Interviewer: The target is a VOC domain-containing protein from Gammaproteobacteria: MPVLNFGQPDGGVIQTAFITDDIQKSMAQFTRQLNVGPWFLFENFELNDLIYKGQPADFAVNLALANCGHMQFELIQPLDDKPSPYREVSRDSGWCFHHHAVAATDFEHSCAHYASQGFEKVLTCSVAVGGRAAYFDTRGSVFGMIEVVEMTSAVERLWTDIRHAAVGWDSSEPVRTPD

The starting design is a 64-residue minibinder: MTKLQREVAMMREFLEESLAKGVYPRENVEALLRMLDEAERDDDEERLLEAFFRALAMVSKGRR

Predicted structure:
Amino acid sequence: MPVLNFGQPDGGVIQTAFITDDIQKSMAQFTRQLNVGPWFLFENFELNDLIYKGQPADFAVNLALANCGHMQFELIQPLDDKPSPYREVSRDSGWCFHHHAVAATDFEHSCAHYASQGFEKVLTCSVAVGGRAAYFDTRGSVFGMIEVVEMTSAVERLWTDIRHAAVGWDSSEPVRTPD
Amino acid sequence: MTKLQREVAMMREFLEESLAKGVYPRENVEALLRMLDEAERDDDEERLLEAFFRALAMVSKGRR
């Protein structure tokens, strides 16, 4: 069954995500080189209930989301040196690929799917206001980790709004922030 | 439990924890909790989504 009301299959890849040392520069580069935008920037975005490799965690990031068609891009800029899945990759040129995200209408079932294949669940968290996410270390099978994202009504609406902002975008207001 | 009730419960849990820890301005958190009460009472998905976007803006600005 599709999710996000634009044909994205449930459990299918809906996002590709990168770690960057300079999120402002990276947003501009993705816009210029890949026609991705407008960007929705969430500075100092707190992830809650963080469990990293079985231990409580407390790391902070800037996070940006944008679309080009059905493809969503995520940029994550770590704001500290605390342990996190984002520090498990090398950023030799100031950025690197990190994960694919899949959308889950049944979060528990999707997580069980990856766990049953023997992939380590390296991070669980909740997004502020009630969405859950989990990261699985799939680097031995696909390139990068896989993030399972719970598709609540709120997350679906937010991601749909981001996609719609990219339709026919005239390059105005290329970086947007929540009021 | 309906989908709306589950999603309200998830948001309420976050907001109540935030209130107890004092992470965000108390009056902002309390206003959001009242919006959730209204959304649940009236079965009002649009009110829930309004609360979500206001909470997202609050979280994105960080601590007071």
């Amino acid at each position: 069954m599709p999710v996000l009301n634009f044909g994205q299959p449930d459990g299918g890849v809906i996002q590709t995500a990168f770690i960057t040392d300079d999120i402002q520069k990276s947003m501009a580069q993705f816009t210029r080189q890949l026609n991705v935008g407008p960007w929705f920037l969430f500075e100092n975005f707190e992830l809650n209930d963080l469990i990293y490799k079985g231990q409580p965690a407390d790391f902070a990031v800037n996070l940006a989301l944008a679309n080009c068609g059905h493809m969503q891009f995520e940029l994550i800029q770590p704001l500290d040196d605390k342990p996190s899945p984002y520090r498990e990759v090398s950023r030799d040129s100031g950025w690197c690929f990190h994960h694919h995200a899949v959308a889950a209408t049944d979060f528990e079932h999707s997580c069980a799917h990856y766990a049953s294949q023997g992939f380590e669940k390296v991070l669980t968290c909740s997004v502020a206001v009630g969405g859950r996410a989990a990261y699985f270390d799939t680097r031995g099978s696909v390139f990068g980790m896989i993030e399972v994202v719970e598709m609540t009504s709120a997350v679906e609406r937010l991601w749909t709004d981001i996609r719609h902002a990219a339709v026919g975008w005239d390059s105005s207001e290329p970086v947007r922030t929540p009021d | 439990m309906t989908k709306l009730q589950r999603e309200v419960a998830m948001m309420r849990e976050f907001l109540e924890e935030s209130l107890a820890k004092g992470v965000y301005p108390r009056e902002n958190v309390e206003a959001l909790l009242r919006m959730l009460d209204e959304a649940e009472r009236d079965d009002d998905e649009e009110r829930l989504l309004e609360a979500f976007f206001r909470a997202l803006a609050m979280v994105s600005k960080g601590r007071r």

How does it sit?

Designer: Helices 1 and 3 form most of its interface, lying against the target's Val129 loop and the helix running from Ser153 to Leu158. All structures and effects on binding here are computed, reflecting a model's judgment of the interface rather than any measurement.

Interviewer: What does the first step, E13R, do?

Designer: Glu13, in the binder's helix 1, has no stable contact with the target. Arginine is expected to help, so this becomes the current lead. Arg13 forms a salt bridge with target Asp49, which probably favors the long, positive side chain.

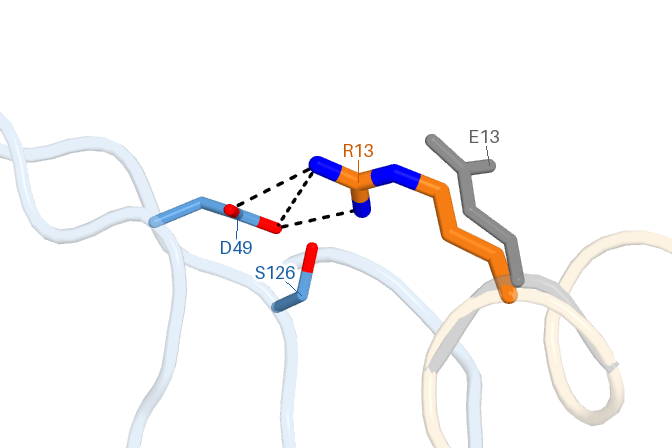
E13R near target Asp49 and Ser126, with the old side chain gray, the new one orange and target residues blue. These views use one predicted model apiece and draw its polar contacts as dashes; some don't hold up in repeat predictions, and the text doesn't count them.

Interviewer: And L49F/A55I/A57K?

Designer: In helix 3, Leu49 rests on target Ser153, Ala154 and Arg157, Ala55 on target Val129, and Ala57 on target Asp179. The combination is expected to hurt and is dropped. The binder can't be placed reliably. Larger side chains may crowd the interface, but no single mutation can be blamed.

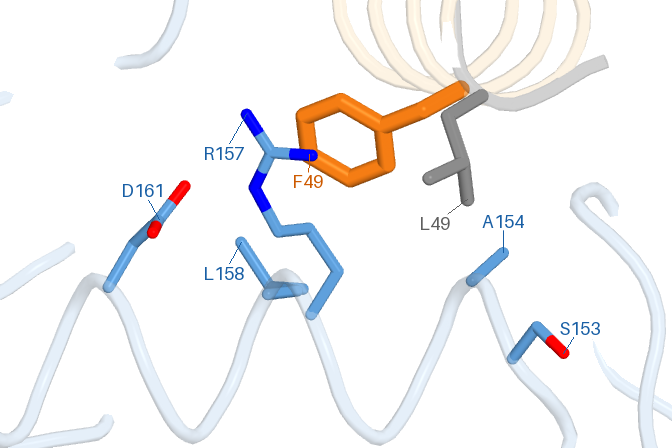
L49F beside target Ser153, Ala154 and Arg157.

Interviewer: What about F52Y?

Designer: Phe52, in helix 3, lies against target Val129, Ala154 and Leu158. Tyrosine is expected to hurt the current lead, so it isn't adopted. No dependable pose emerges to show why, though the added hydroxyl may be awkward to accommodate in this design.

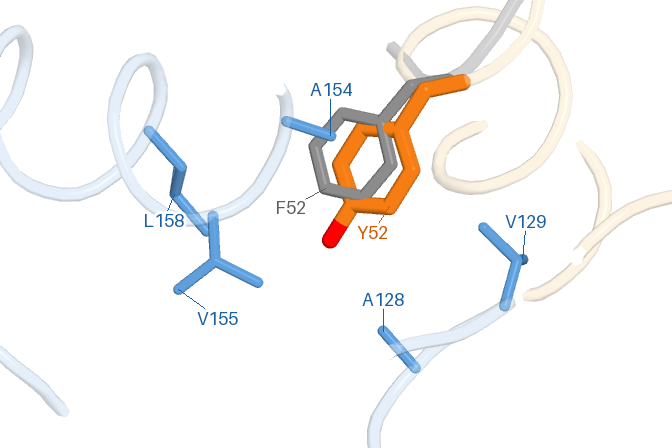
F52Y among target Val129, Ala154 and Leu158.

Interviewer: How does L49Y fare?

Designer: This replaces only the leucine touching target Ser153, Ala154 and Arg157. It is expected to hurt, and leucine stays. The pose is uncertain, but a bulky ring may fit poorly against the target helix, which would also suit the result of the step containing L49F.

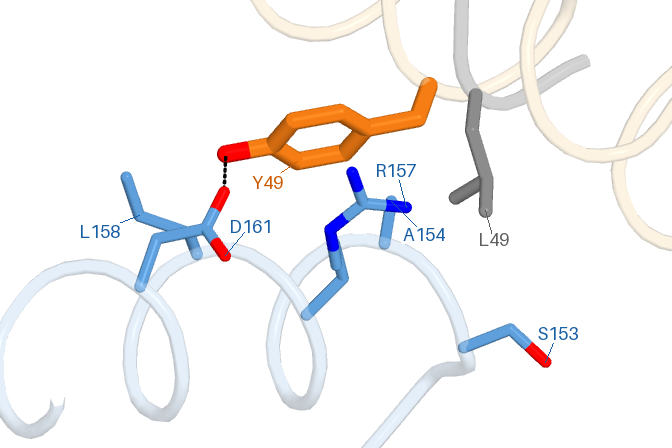
L49Y facing target Ser153, Ala154 and Arg157.

Interviewer: What happens with E17R?

Designer: Glu17, one helical turn from the binder's Arg13, sits close to target Asp49. Reversing its charge is expected to help, and the current lead now carries both arginines. Arg17 pairs with Asp49, probably turning repulsion into attraction. Elsewhere, binder Arg64 gains a salt bridge with target Glu43, while binder Lys3 loses a hydrogen bond to target Ser153.

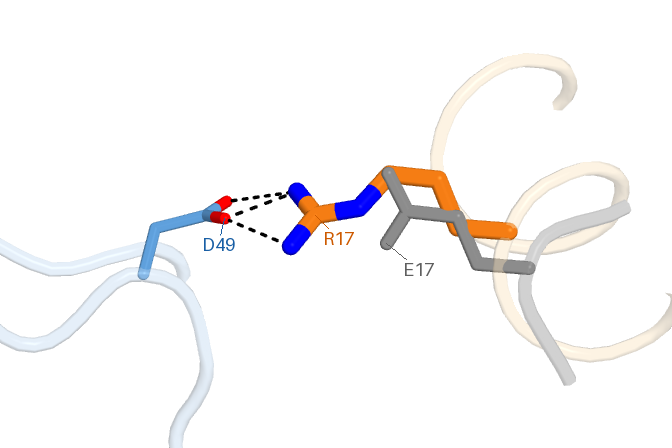
E17R next to target Asp49.

Interviewer: And F14L?

Designer: Phe14, in helix 1, contacts target Glu46, Asn48 and Val129. Leucine is expected to hurt badly and is rejected. There is no trustworthy pose, but leucine is also hydrophobic, so the ring's breadth may be what lets it span these loops.

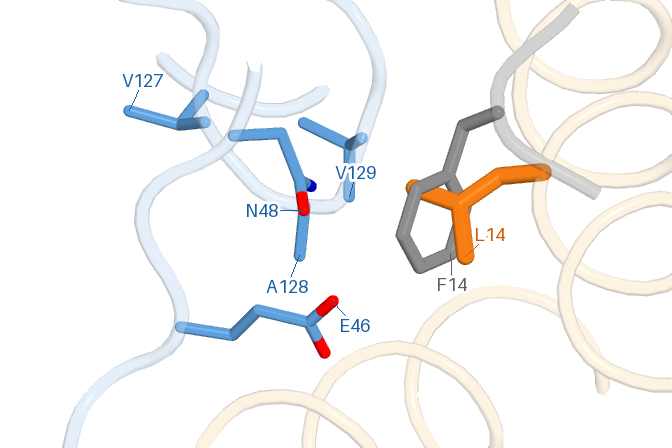
F14L with target Glu46, Asn48 and Val129.

Interviewer: What does L56M/A57K/R63H do?

Designer: Binder Leu56 touches target Phe42, and Ala57 touches target Asp179. Arg63, in the binder's tail, hydrogen-bonds to target Asn44 and forms a salt bridge with target Glu46. Together the mutations are expected to hurt greatly, so the current lead stands. The placement is unresolved. Histidine, shorter and mostly neutral, may fail to replace arginine's contacts, though its share isn't isolated.

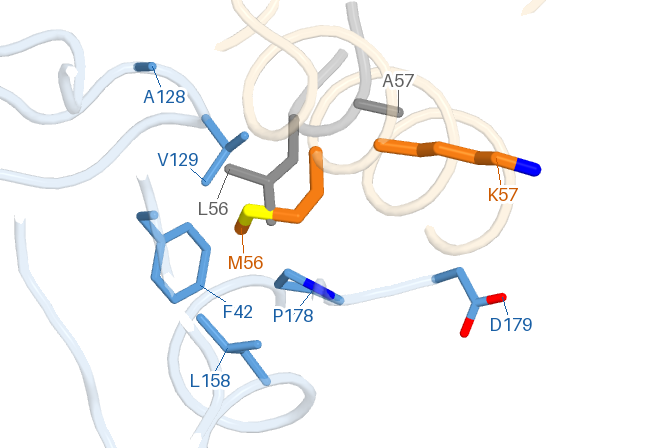
L56M/A57K near target Phe42, Pro178 and Asp179.

Interviewer: How about E7S/F53I/L56V?

Designer: Glu7, in helix 1, lies against target Thr152 and Ser153, hydrogen-bonding to that serine's backbone and side chain. In helix 3, Phe53 covers target Arg157 and Leu158, and Leu56 meets target Phe42. This step is expected to hurt severely and is discarded. No clear pose remains. Every replacement is smaller, so lost reach is a plausible cause.

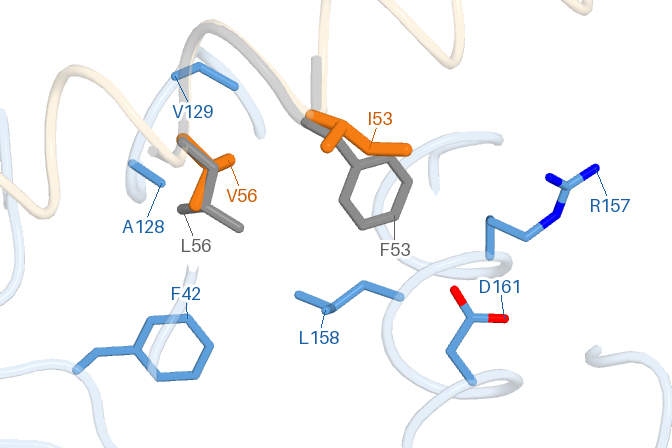
F53I/L56V laid onto the earlier design's pose, near target Phe42, Arg157 and Leu158.

Interviewer: And L56M alone?

Designer: Replacing just the leucine on target Phe42 is expected to hurt, so Leu56 stays. Methionine still touches Phe42, and the contacts don't explain the difference.

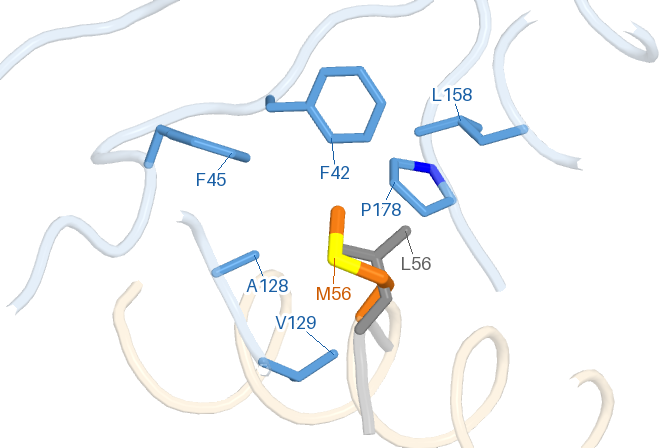
L56M beside target Phe42, Phe45 and Leu158.

Interviewer: What comes of M11Q/L49I/R54K?

Designer: Met11, in helix 1, grazes target Val129. In helix 3, Leu49 meets target Ser153, Ala154 and Arg157, while Arg54 has no lasting target contact. The set is expected to help, and all three enter the current lead.

Ile49 keeps leucine's partners, Gln11 brushes target Val129 and Ala154, and Lys54 remains unengaged. Binder Lys3 regains its bond to target Ser153, and Phe52 reaches target Val155. However, binder Met10 loses its packing against target Gly131, and the tail's Arg63 and Arg64 lose their salt bridges. These mixed changes don't single out a cause.

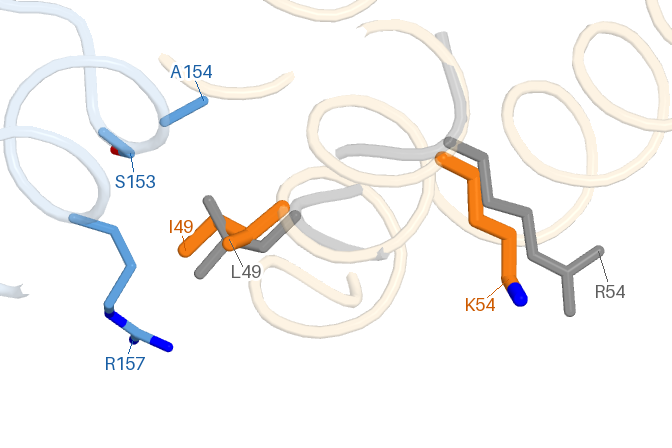
L49I/R54K with target Ser153, Ala154 and Arg157.

Interviewer: What about E7T/R17Q/A55V?

Designer: Binder Glu7 bonds to target Ser153, Arg17 pairs with target Asp49, and Ala55 touches target Val129. Changing them is expected to hurt a great deal, and all three stay as they were. In the variant, the binder shifts: Thr7 rests on target Gly130, while Gln17 and Val55 have no steady partners. Binder Lys3 trades target Ser153 for backbone bonds to target Thr105 and Met151, and binder Arg6 approaches the similarly charged target Arg132. Losing several anchors at once probably lets it slide.

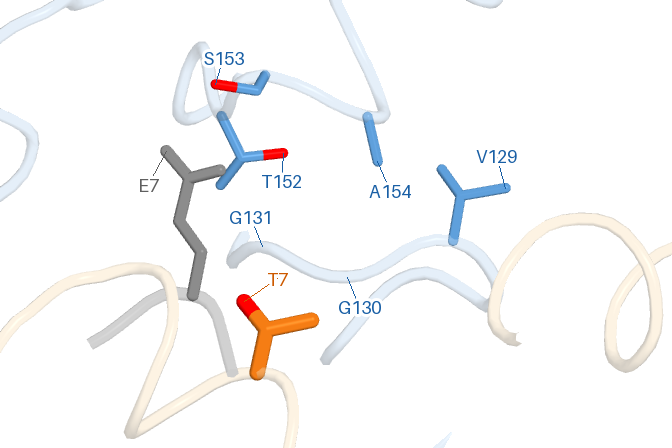
E7T near target Gly130, Thr152 and Ser153.

Interviewer: And F14M/E45Q/L56E?

Designer: In the current lead, Phe14 contacts target Glu46, Ala128 and Val129. In helix 3, Glu45 hydrogen-bonds to target Ser153, and Leu56 now lies on target Val129 and Leu158. The step is expected to hurt heavily and isn't kept. Without a reliable pose, I can only suspect the missing ring or the charge placed on a hydrophobic patch.

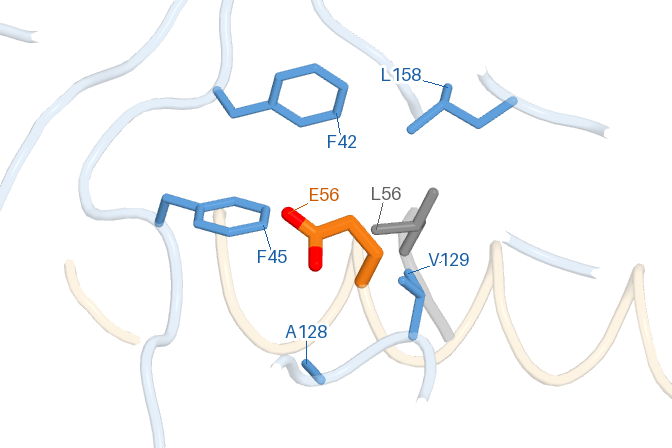
L56E among target Phe42, Val129 and Leu158.

Interviewer: How does K3H/R17Y/V59Y do?

Designer: Binder Lys3 bonds to target Ser153, Arg17 bridges to target Asp49, and Val59 only skims target Glu46. These mutations are expected to hurt sharply, leaving the current lead unchanged. The variant's position is unclear. Tyrosine can't supply Arg17's positive charge, which may contribute.

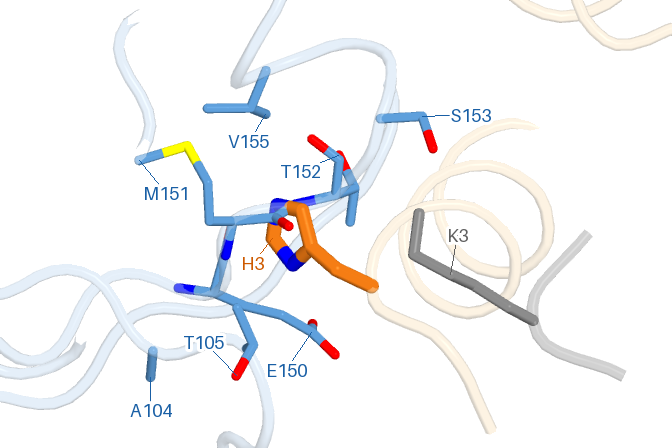
K3H laid onto the earlier design's pose, near target Met151, Thr152 and Ser153.

Interviewer: What about K3R/E46D/I49T?

Designer: Lys3 bonds to target Ser153, the binder's own Glu46 forms a salt bridge with target Arg157, and Ile49 sits against target Ser153, Ala154 and Arg157. Expected to hurt badly, this set is also dropped. It yields no convincing pose. A shorter acid and a smaller, more polar threonine might both fit the target helix less well.

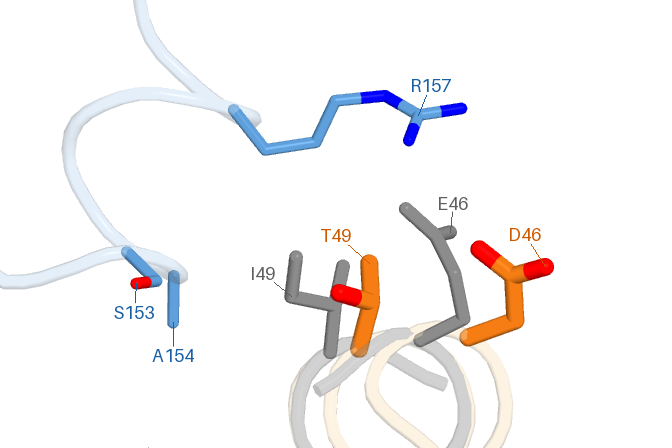
E46D/I49T beside target Ser153, Ala154 and Arg157.

Interviewer: And V29I/R47I/F52Y?

Designer: Neither Val29, in helix 2, nor Arg47, in helix 3, consistently touches the target. Binder Phe52 meets target Val129, Ala154, Val155 and Leu158. The combination is expected to help and becomes the current lead.

Tyr52 keeps target Val129 and Ala154, and neither new isoleucine makes steady target contact. Binder Gln11 settles onto target Val129, while Met10 loses its packing against target Glu150, and Phe14 against target Ala128. Since F52Y alone is expected to hurt an earlier design, either its effect depends on the surrounding sequence or the isoleucines outweigh its cost. The contacts don't say which.

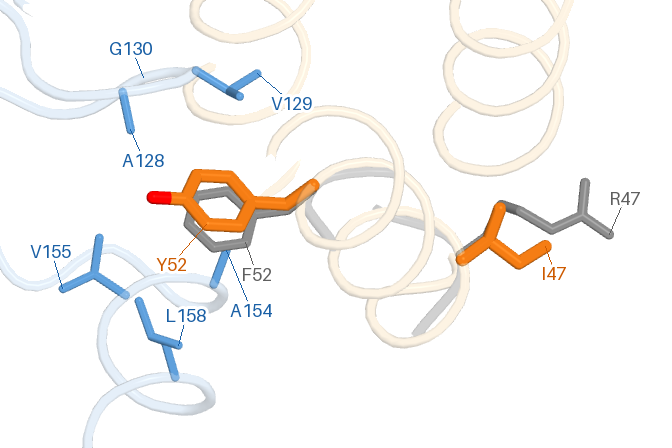
R47I/F52Y with target Val129, Ala154, Val155 and Leu158.

Interviewer: What does M10N do?

Designer: Met10, in helix 1, lightly brushes target Val129, Gly130, Gly131, Glu150 and Thr152. Asparagine is expected to hurt greatly, so methionine stays. Asn10 has no stable target contact, although binder Ala57 gains one with target Pro178. Methionine's long, nonpolar side chain may fill space that a short amide leaves empty.

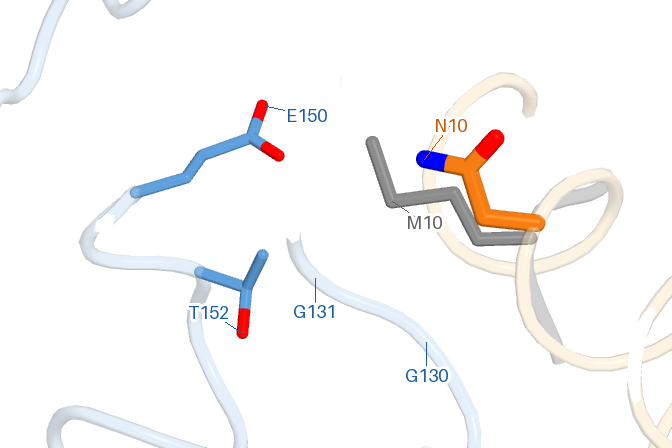
M10N near target Gly130, Gly131, Glu150 and Thr152.

Interviewer: Which design comes out best overall?

Designer: The one carrying M11Q/E13R/E17R/V29I/R47I/L49I/F52Y/R54K, which has a confidently modelled interface and is predicted to bind far better than the start.

Its sequence is: MTKLQREVAMQRRFLERSLAKGVYPRENIEALLRMLDEAERDDDEEILIEAYFKALAMVSKGRR

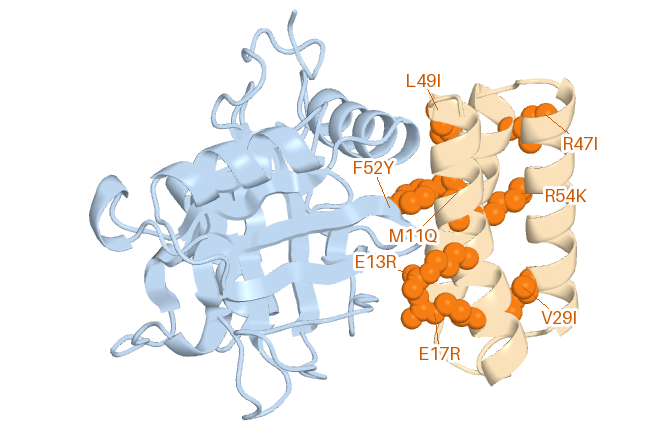
The whole final complex, with the target pale blue, the binder pale orange and side chains that differ from the start as orange spheres.

Interviewer: What does this target want from a binder?

Designer: On helix 1, the predictions favor arginines at 13 and 17 facing target Asp49, a long nonpolar side chain at 10 and an aromatic ring at 14. Single mutations support each. Hydrogen bonds from binder Lys3, Glu7 and Glu45 to target Ser153, and binder Glu46's salt bridge to target Arg157, also look worth keeping, though that evidence comes from combined mutations.

On helix 3, they favor a close-fitting, largely hydrophobic face against target Phe42, Val129 and the Ser153 to Leu158 stretch: isoleucine or leucine at 49, rings at 52 and 53, a small alanine at 55 and leucine at 56. Tyrosine at 52 is supported only alongside other mutations. The predictions disfavor acids near target Asp49, rings at binder position 49, and shortening the side chains that reach the target, even one whose contacts look as light as Met10's.